Shaping an antibody against a phage connector protein

The antibody covers a mostly helical surface of a phage gp6-like head-tail connector protein from Bacillota, where greasy side chains lie among polar and charged ones. All structures and binding changes here are computed, and none has been checked by experiment.

The target: MTLEELKNYLRVDGTEEDALLGSIQIAAEKYLENAGIAKDYTNDLYSIAVKLLVTHWYENRNAVVVGSISKNMEFSLSSIMAQLKYCGGDII

The starting antibody variable domains: VH: EVQLQESGPSLVKPSQTLSLTCSVTGDSITRGFWSWIRKFPGNKLEYMGYITDEGEIYYHPSLKSRISITRDTSKNQHYLQLSSVTTEDTATYYCANELRGYWGEGTLVTVSA VL: DIVLTQSPATLSVTPGDSVSLSCRASQSVGGLLHWYQQKSHESPRLLIKYTSIRASGIPSRFSGSGSGTDFTLSINSVETEDFGMYFCQQSYSSSWTFGGGTKLEIK

Modelled complex:
């Protein structure tokens, strides 16, 4: 996912936060990798998982440490991750 | 081919416990989220709860005092118990892995004296 | 709980018409909004997941769009097999919920 695509999704203008957004995206990819999910932007569910994590950490950056998830998001993210691990079309 | 089948009584008396079994073939119940969902007369759908791939359980708050969801991975089955039923619990009960498109046929349970 | 309000409650159309079904959430659900079809005496059928992803085997005349609180299921050129109930569902909060449904019926 390109930085431009991410900025459009978050509706962020300008370049002031480019380094922050890049770092949050890398953290999201690493979070999923540590959970056993390989990077694959050709899979729409992977892209959705990354967007969910980046949105969560970006919009709550004053209250939530990047790399942590709230309890409200646990089951929504876990459902996507389970589909990525076990559903057809994702042969790993 | 993944198949889900609900089994249990079709008639339950008020104040009793409703017990249903979901038998799954063609996939492991440790792969993905497995839900109990019911449809009331009048075409209203309600989530009752779900069990995650890691075995964590979520119950809908309105049912939390009366519901139990459990599983037996060796039989590839998961179970619903709903205690203290009333006629308002009359519904068709489904087991599902709905975000993968898998649903059981549903079983109508009538609560009547 | 996040309430999903579907409108209209009933939509009467002629085969060949193009239609849009609305689902409005009481708070943002991100893109974690899904659509199901249920015909009489059948189990629900997953149509669209995560706003716009068609499930396997779903015809291209079905499409989903929306964001935040406002979501739409579009059916381009309704066919006779499309009549039945349509439900939206959110998986954003741990308390997953369904909308009240829209009945699509022949005019």
């Amino acid at each position: 996912m390109t930085l431009e695509e991410l900025k459009n999704y978050l509706r962020v203008d300008g370049t002031e936060e480019d380094a922050l957004l890049g770092s949050i995206q890398i953290a999201a990819e690493k979070y999923l990798e540590n959970a056993g999910i390989a990077k694959d932007y050709t899979n729409d569910l992977y892209s959705i998982a990354v967007k969910l994590l980046v949105t969560h950490w970006y919009e709550n950056r004053n209250a939530v440490v990047v790399g942590s998830i709230s309890k409200n998001m646990e089951f929504s993210l876990s459902s996507i991750m389970a589909q990525l691990k076990y559903c057809g079309g994702d042969i790993i | 081919e993944v198949q889900l089948q609900e089994s249990g009584p079709s008639l339950v008396k008020p104040s009793q416990t409703l017990s249903l079994t979901c038998s799954v073939t063609g996939d492991s119940i440790t792969r993905g989220f497995w839900s109990w969902i019911r449809k009331f007369p009048g075409n209203k759908l309600e989530y009752m709860g779900y069990i995650t791939d890691e075995g964590e359980i979520y119950y809908h708050p309105s049912l939390k005092s009366r519901i139990s969801i459990t599983r037996d991975t060796s039989k590839n089955q998961h179970y619903l118990q709903l205690s203290s039923v009333t006629t308002e619990d009359t519904a068709t009960y489904y087991c599902a892995n709905e975000l993968r498109g898998y649903w059981g046929e549903g079983t109508l349970v009538t609560v009547s004296a | 709980d996040i309430v999903l309000t579907q409108s209209p409650a009933t939509l009467s159309v002629t085969p060949g018409d193009s239609v849009s079904l609305s689902c409005r959430a009481s708070q943002s659900v991100g893109g974690l909004l899904h659509w199901y079809q249920q015909k009489s005496h059948e189990s629900p059928r997953l149509l669209i997941k995560y706003t716009s992803i068609r499930a396997s085997g779903i015809p291209s005349r079905f499409s989903g769009s929306g964001s935040g609180t406002d979501f739409t299921l579009s059916i381009n050129s309704v066919e006779t097999e499309d009549f039945g109930m349509y439900f939206c569902q959110q998986s954003y909060s741990s308390s997953w919920t369904f909308g009240g449904g829209t009945k699509l019926e022949i005019k």

Numbering runs sequentially along each chain. Antibody residues are marked heavy-chain or light-chain, and unmarked residues belong to the target. Each variant is built on and compared with the parent, the best design so far.

1. What happens with heavy-chain L99I + light-chain I53N? The leucine grazes S79 and Q83, while the light-chain isoleucine rests against D44. The pair ranks far worse. The model cannot place the antibody reliably, so there are no contacts to explain the drop.

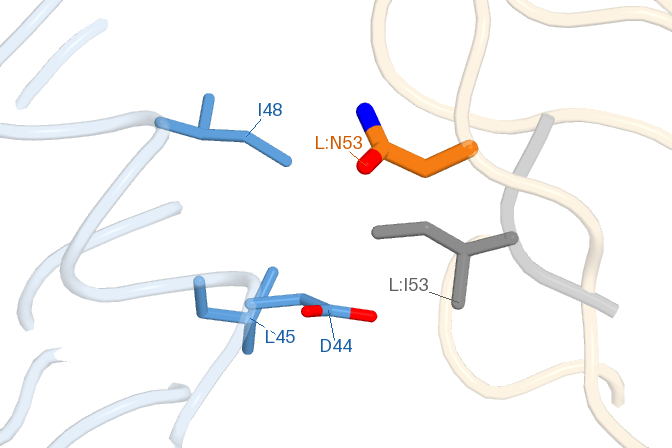
Light-chain I53N near D44, L45 and I48, with the old side chain gray, the new one orange and target residues blue. Dashes in these pictures mark polar contacts in a single prediction; the text goes by what most predictions agree on, which may be fewer bonds.

2. How does heavy-chain Y50F + L99I fare? The tyrosine lies against F75, and the leucine only brushes the target. This variant falls far behind in the prediction. Both swaps are chemically modest, but the pose is uncertain and the cause stays hidden.

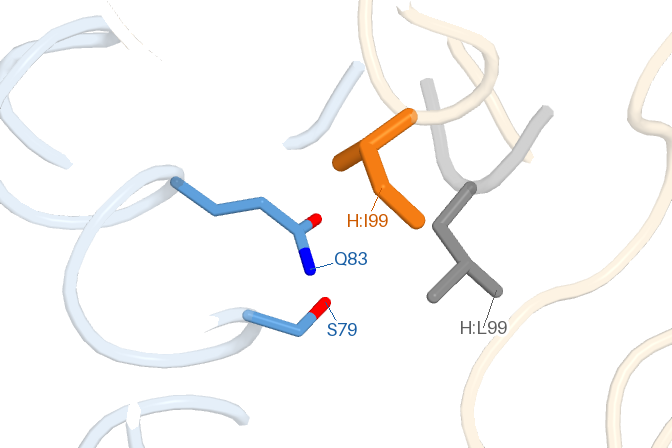
Heavy-chain L99I beside S79 and Q83.

3. What about heavy-chain Y50F + L99I + R100F? The added swap replaces an arginine that touches C87. The trio ranks worse, again without a dependable pose. The deficit is smaller than before, hinting that the added phenylalanine helps, but the starting design remains the parent.

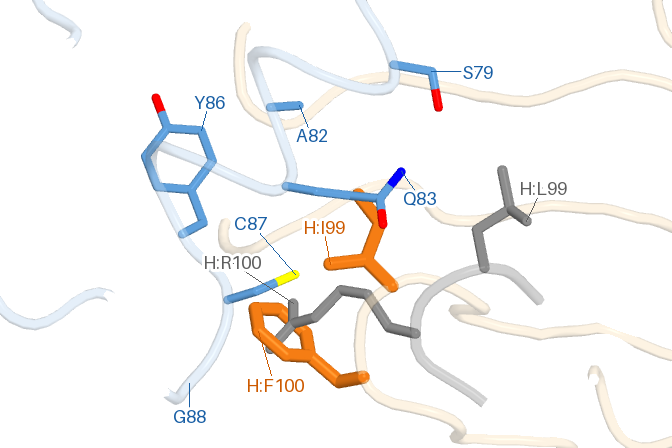
Heavy-chain L99I + R100F laid onto the parent's pose, near Q83, Y86 and C87.

4. Where does heavy-chain L99I + light-chain G31E lead? The leucine skims S79 and Q83, and the glycine has no steady partner. This pair is predicted to boost binding and becomes the parent. The isoleucine settles against Q83, the glutamate forms a salt bridge with K51, and light-chain K49 gains a hydrogen bond to Q83. The charge pairing is a plausible reason, though neither swap is tested alone.

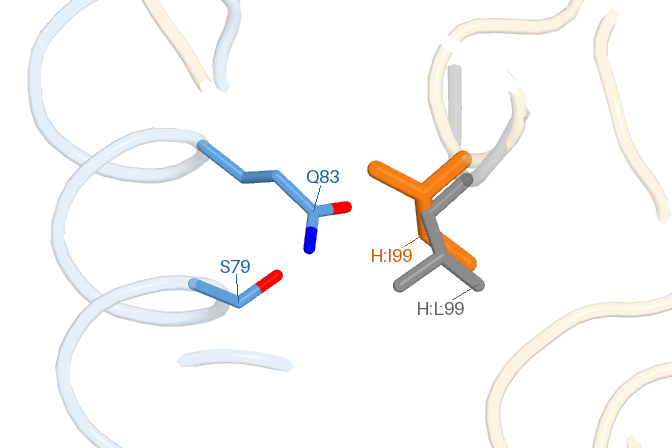
Heavy-chain L99I with S79 and Q83.

5. What comes of heavy-chain Y50N + R100T? These shrink the side chains touching F75 and C87. The change is computed to be unfavorable. The asparagine hardly reaches F75, the threonine finds no lasting contact, and the antibody shifts, taking heavy-chain F33 and T52 off F75. New hydrogen bonds to Y86 and S76 apparently cannot repay the lost packing.

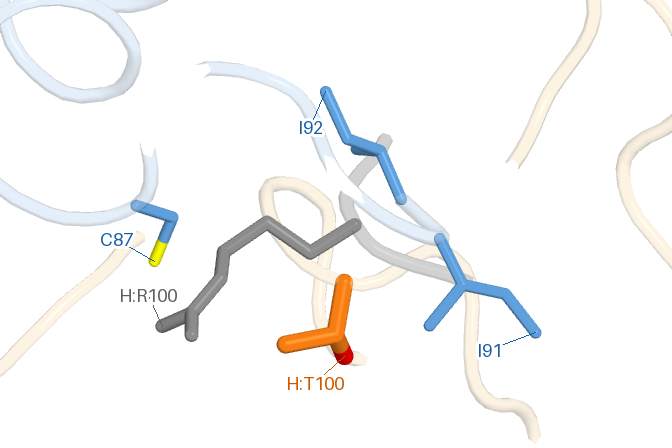
Heavy-chain R100T near C87, I91 and I92.

6. And heavy-chain Y50F + light-chain S94G? The tyrosine sits on F75, while the serine lightly touches K71, N72 and F75. The variant comes out ahead in the prediction, and both swaps carry forward. Phenylalanine keeps the F75 contact, glycine just grazes N72, and the backbones of light-chain S91 and Y92 gain hydrogen bonds to S76. Glycine's flexibility may let that loop settle against the target.

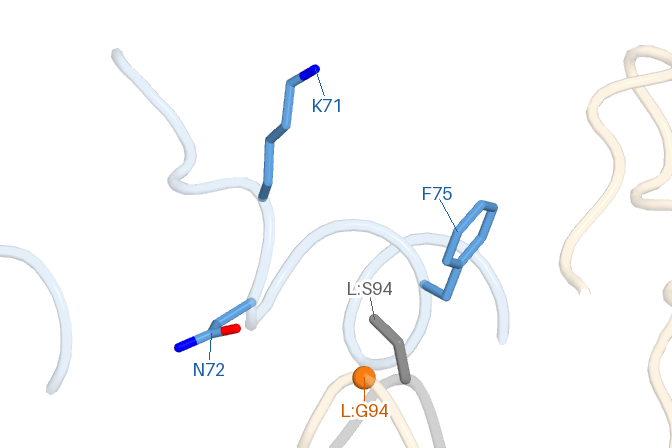
Light-chain S94G beside K71, N72 and F75.

7. What does heavy-chain D53Q + Y58I do? The aspartate leans on Y86 and the tyrosine on F75. Together the swaps are predicted to diminish binding. Glutamine hydrogen-bonds to S78 instead, and isoleucine still meets F75, but light-chain S91 loses its bond to S76. Giving up that bond and the Y86 contact may outweigh the gains.

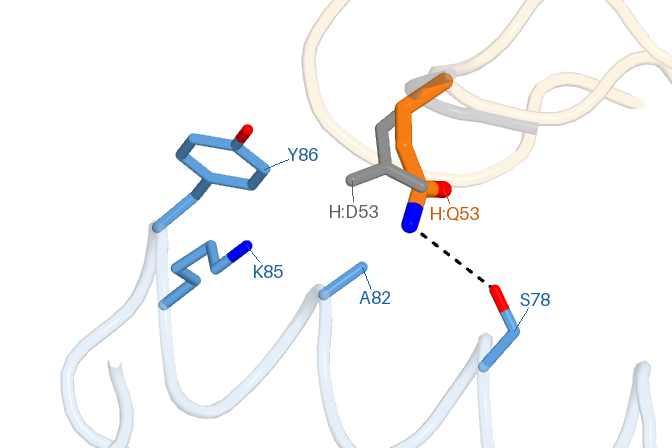
Heavy-chain D53Q among S78, A82, K85 and Y86.

8. How about heavy-chain G32I + light-chain Y50F? The glycine sits at the edge of A82 and Y86. The tyrosine covers L45, I48 and I80 and hydrogen-bonds to Q83. The result ranks far worse, with no trustworthy pose. Crowding where the glycine was, or loss of the tyrosine's hydroxyl, could be responsible.

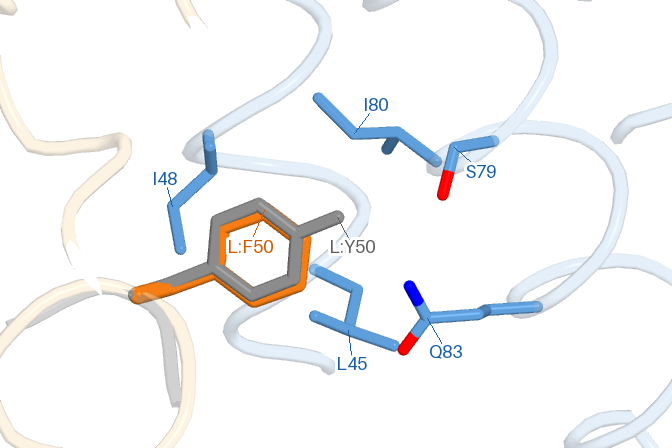
Light-chain Y50F near L45, I48, I80 and Q83.

9. What follows from heavy-chain F33H + E54D? The phenylalanine spans F75, S78, S79 and A82, and the glutamate makes a salt bridge with K85. The prediction puts this variant behind. Histidine trades that broad packing for a hydrogen bond to S79, while the shorter aspartate scarcely reaches K85. Nearby contacts with F75 and Y86 also go, so both hydrophobic coverage and reach may matter.

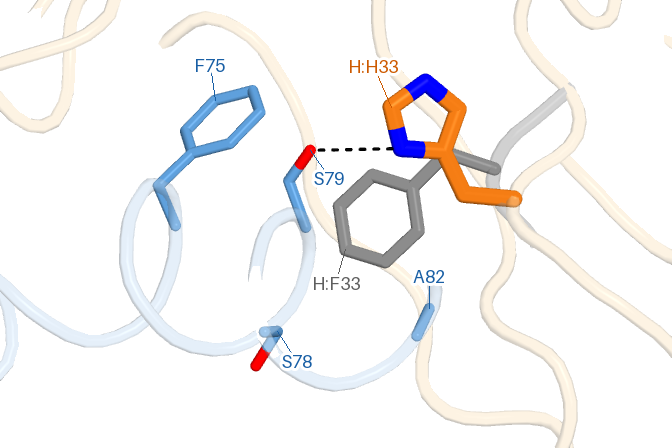
Heavy-chain F33H with F75, S78, S79 and A82.

10. Where does heavy-chain F50V + light-chain W96H land? Both original rings press on F75, and the tryptophan also meets S79. The pair is computed to be strongly unfavorable. The smaller replacements still touch F75, but the S79 contact disappears, and heavy-chain I99 and light-chain K49 let go of Q83. Large rings here probably brace the wider interface.

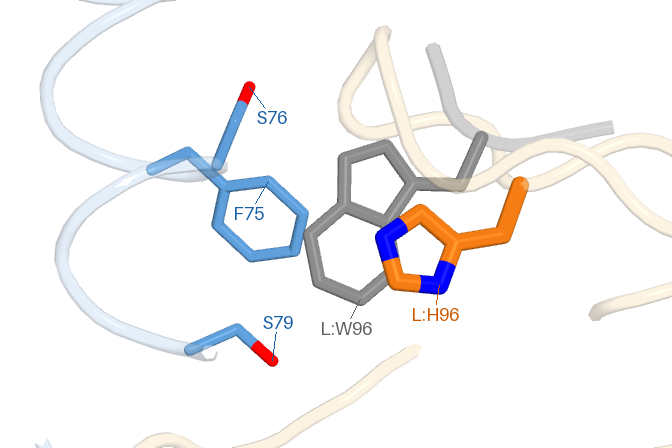
Light-chain W96H beside F75, S76 and S79.

11. What about heavy-chain R100F + light-chain I53N + light-chain Y92F? The arginine now only skirts Y86, C87, G89 and D90. The isoleucine touches D44, and the tyrosine rests on L52 with its backbone bonded to S76. This variant ranks better and takes over as parent. Heavy-chain F100 lies against Y86 and C87, light-chain N53 hydrogen-bonds to D44 and touches L45, and light-chain F92 keeps the tyrosine's contacts. Heavy-chain I99 gains A82, Y86 and a backbone bond to Q83. These gains seem to outweigh losses that include light-chain Y50's bond to Q83. Since light-chain I53N also appeared in variant 1, context evidently matters.

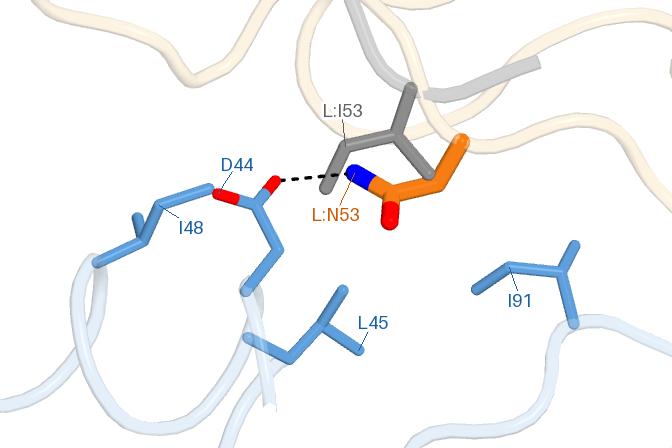
Light-chain I53N with D44, L45, I48 and I91.

12. How does heavy-chain I99Y + light-chain L32K + light-chain Y50F turn out? The isoleucine nestles against A82, Q83 and Y86, and the leucine against L52. The tyrosine covers its greasy patch and now bonds to the backbone of I80. The swaps are predicted to diminish binding sharply, and the pose is unresolved. Added bulk, a charge beside L52 and a missing hydroxyl are all suspects.

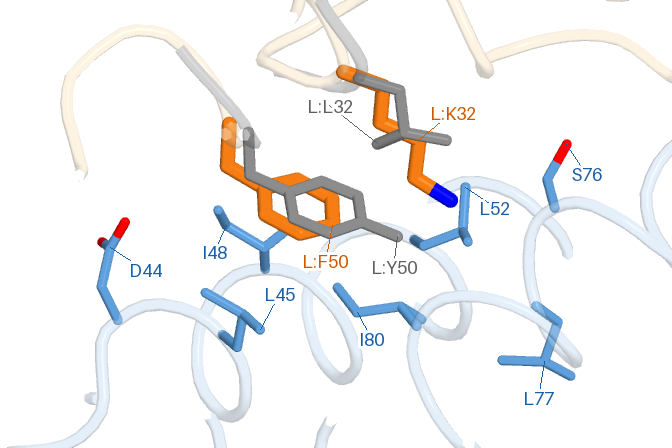
Light-chain Y50F + L32K laid onto the parent's pose, near L45, I48, L52 and I80.

13. What happens with heavy-chain I99L + light-chain N53I + light-chain G94A? Two swaps restore starting residues, replacing the isoleucine on A82, Q83 and Y86 and the asparagine bonded to D44. The third alters a glycine whose backbone now bonds to N72. The variant ranks far worse. Leucine keeps the packing, but the backbone bond to Q83 goes, as do the bonds to D44, N72, Y86 and I80. That thinner polar network likely explains the drop.

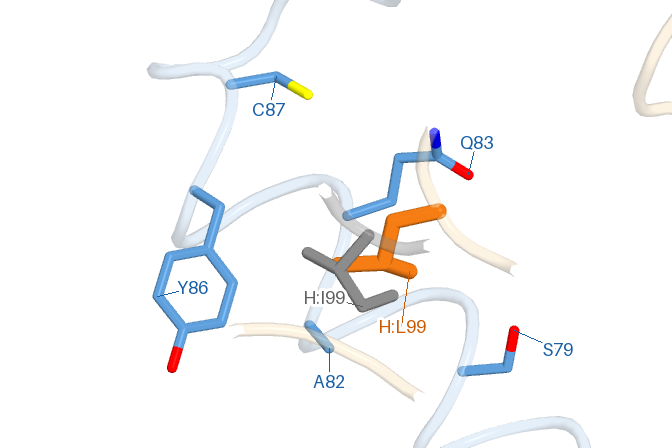
Heavy-chain I99L among A82, Q83 and Y86.

14. What does heavy-chain E56I + light-chain G30P bring? The glutamate sits near the like-charged E74, and the glycine brushes Y9. This pair comes out far behind in the prediction, with no reliable placement. Proline may distort its loop and mask any relief from repulsion, but no contacts are available to show it.

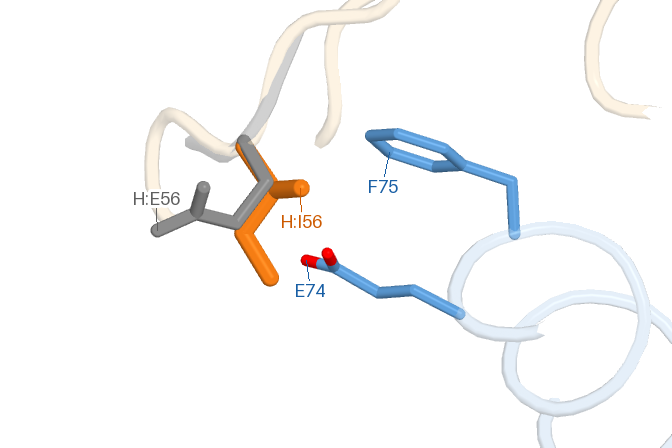
Heavy-chain E56I laid onto the parent's pose, beside E74 and F75.

15. And heavy-chain F50H + Y58E? Both aromatic residues lie against F75. The combination is computed to be highly unfavorable, and the model settles on no clear pose. Polar replacements probably suit F75 poorly, and the glutamate may also repel E74.

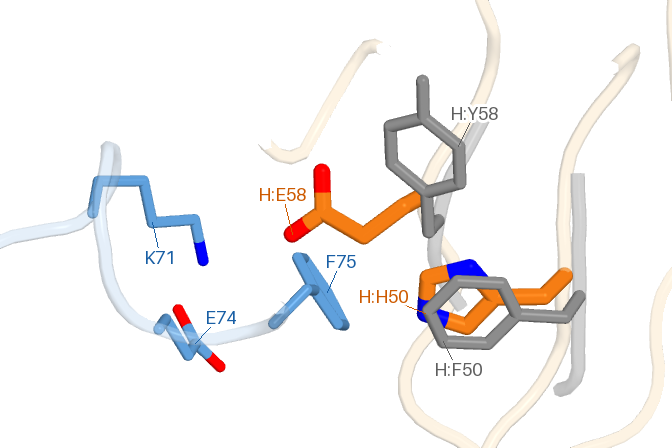
Heavy-chain F50H + Y58E laid onto the parent's pose, near K71, E74 and F75.

The best design is variant 11, which ranks far better than the start and has a confidently predicted interface. It carries heavy-chain Y50F + L99I + R100F and light-chain G31E + I53N + Y92F + S94G.

Its sequence: VH: EVQLQESGPSLVKPSQTLSLTCSVTGDSITRGFWSWIRKFPGNKLEYMGFITDEGEIYYHPSLKSRISITRDTSKNQHYLQLSSVTTEDTATYYCANEIFGYWGEGTLVTVSA VL: DIVLTQSPATLSVTPGDSVSLSCRASQSVGELLHWYQQKSHESPRLLIKYTSNRASGIPSRFSGSGSGTDFTLSINSVETEDFGMYFCQQSFSGSWTFGGGTKLEIK

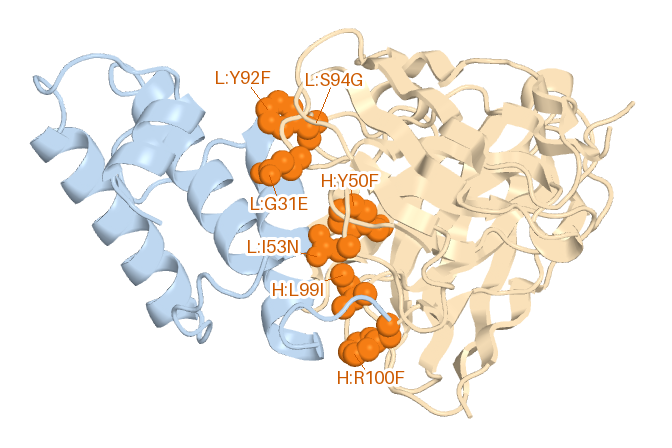
The final complex, with the target pale blue, the antibody pale orange and changed side chains as orange spheres.

So what does this target want? With the caveat that swaps came in groups, the predictions favor aromatic rings around F75, from heavy-chain F50 and Y58 and light-chain W96. Farther along that helix, they favor hydrophobic cover: heavy-chain F33 over S78, S79 and A82, with heavy-chain I99 and F100 around Q83, Y86 and C87. Light-chain Y50 suits the patch of L45, I48 and I80, and light-chain L32 and F92 suit L52.

The favored polar partners are light-chain E31 for K51, light-chain N53 for D44 and heavy-chain D53 for Y86, with light-chain G94 in a loop whose backbone bonds to N72 and S76. The predictions discourage smaller or more polar replacements for the rings around F75. They also suggest caution about removing the hydroxyl of light-chain Y50, or replacing the glycines at heavy-chain 32 and light-chain 30 and 94.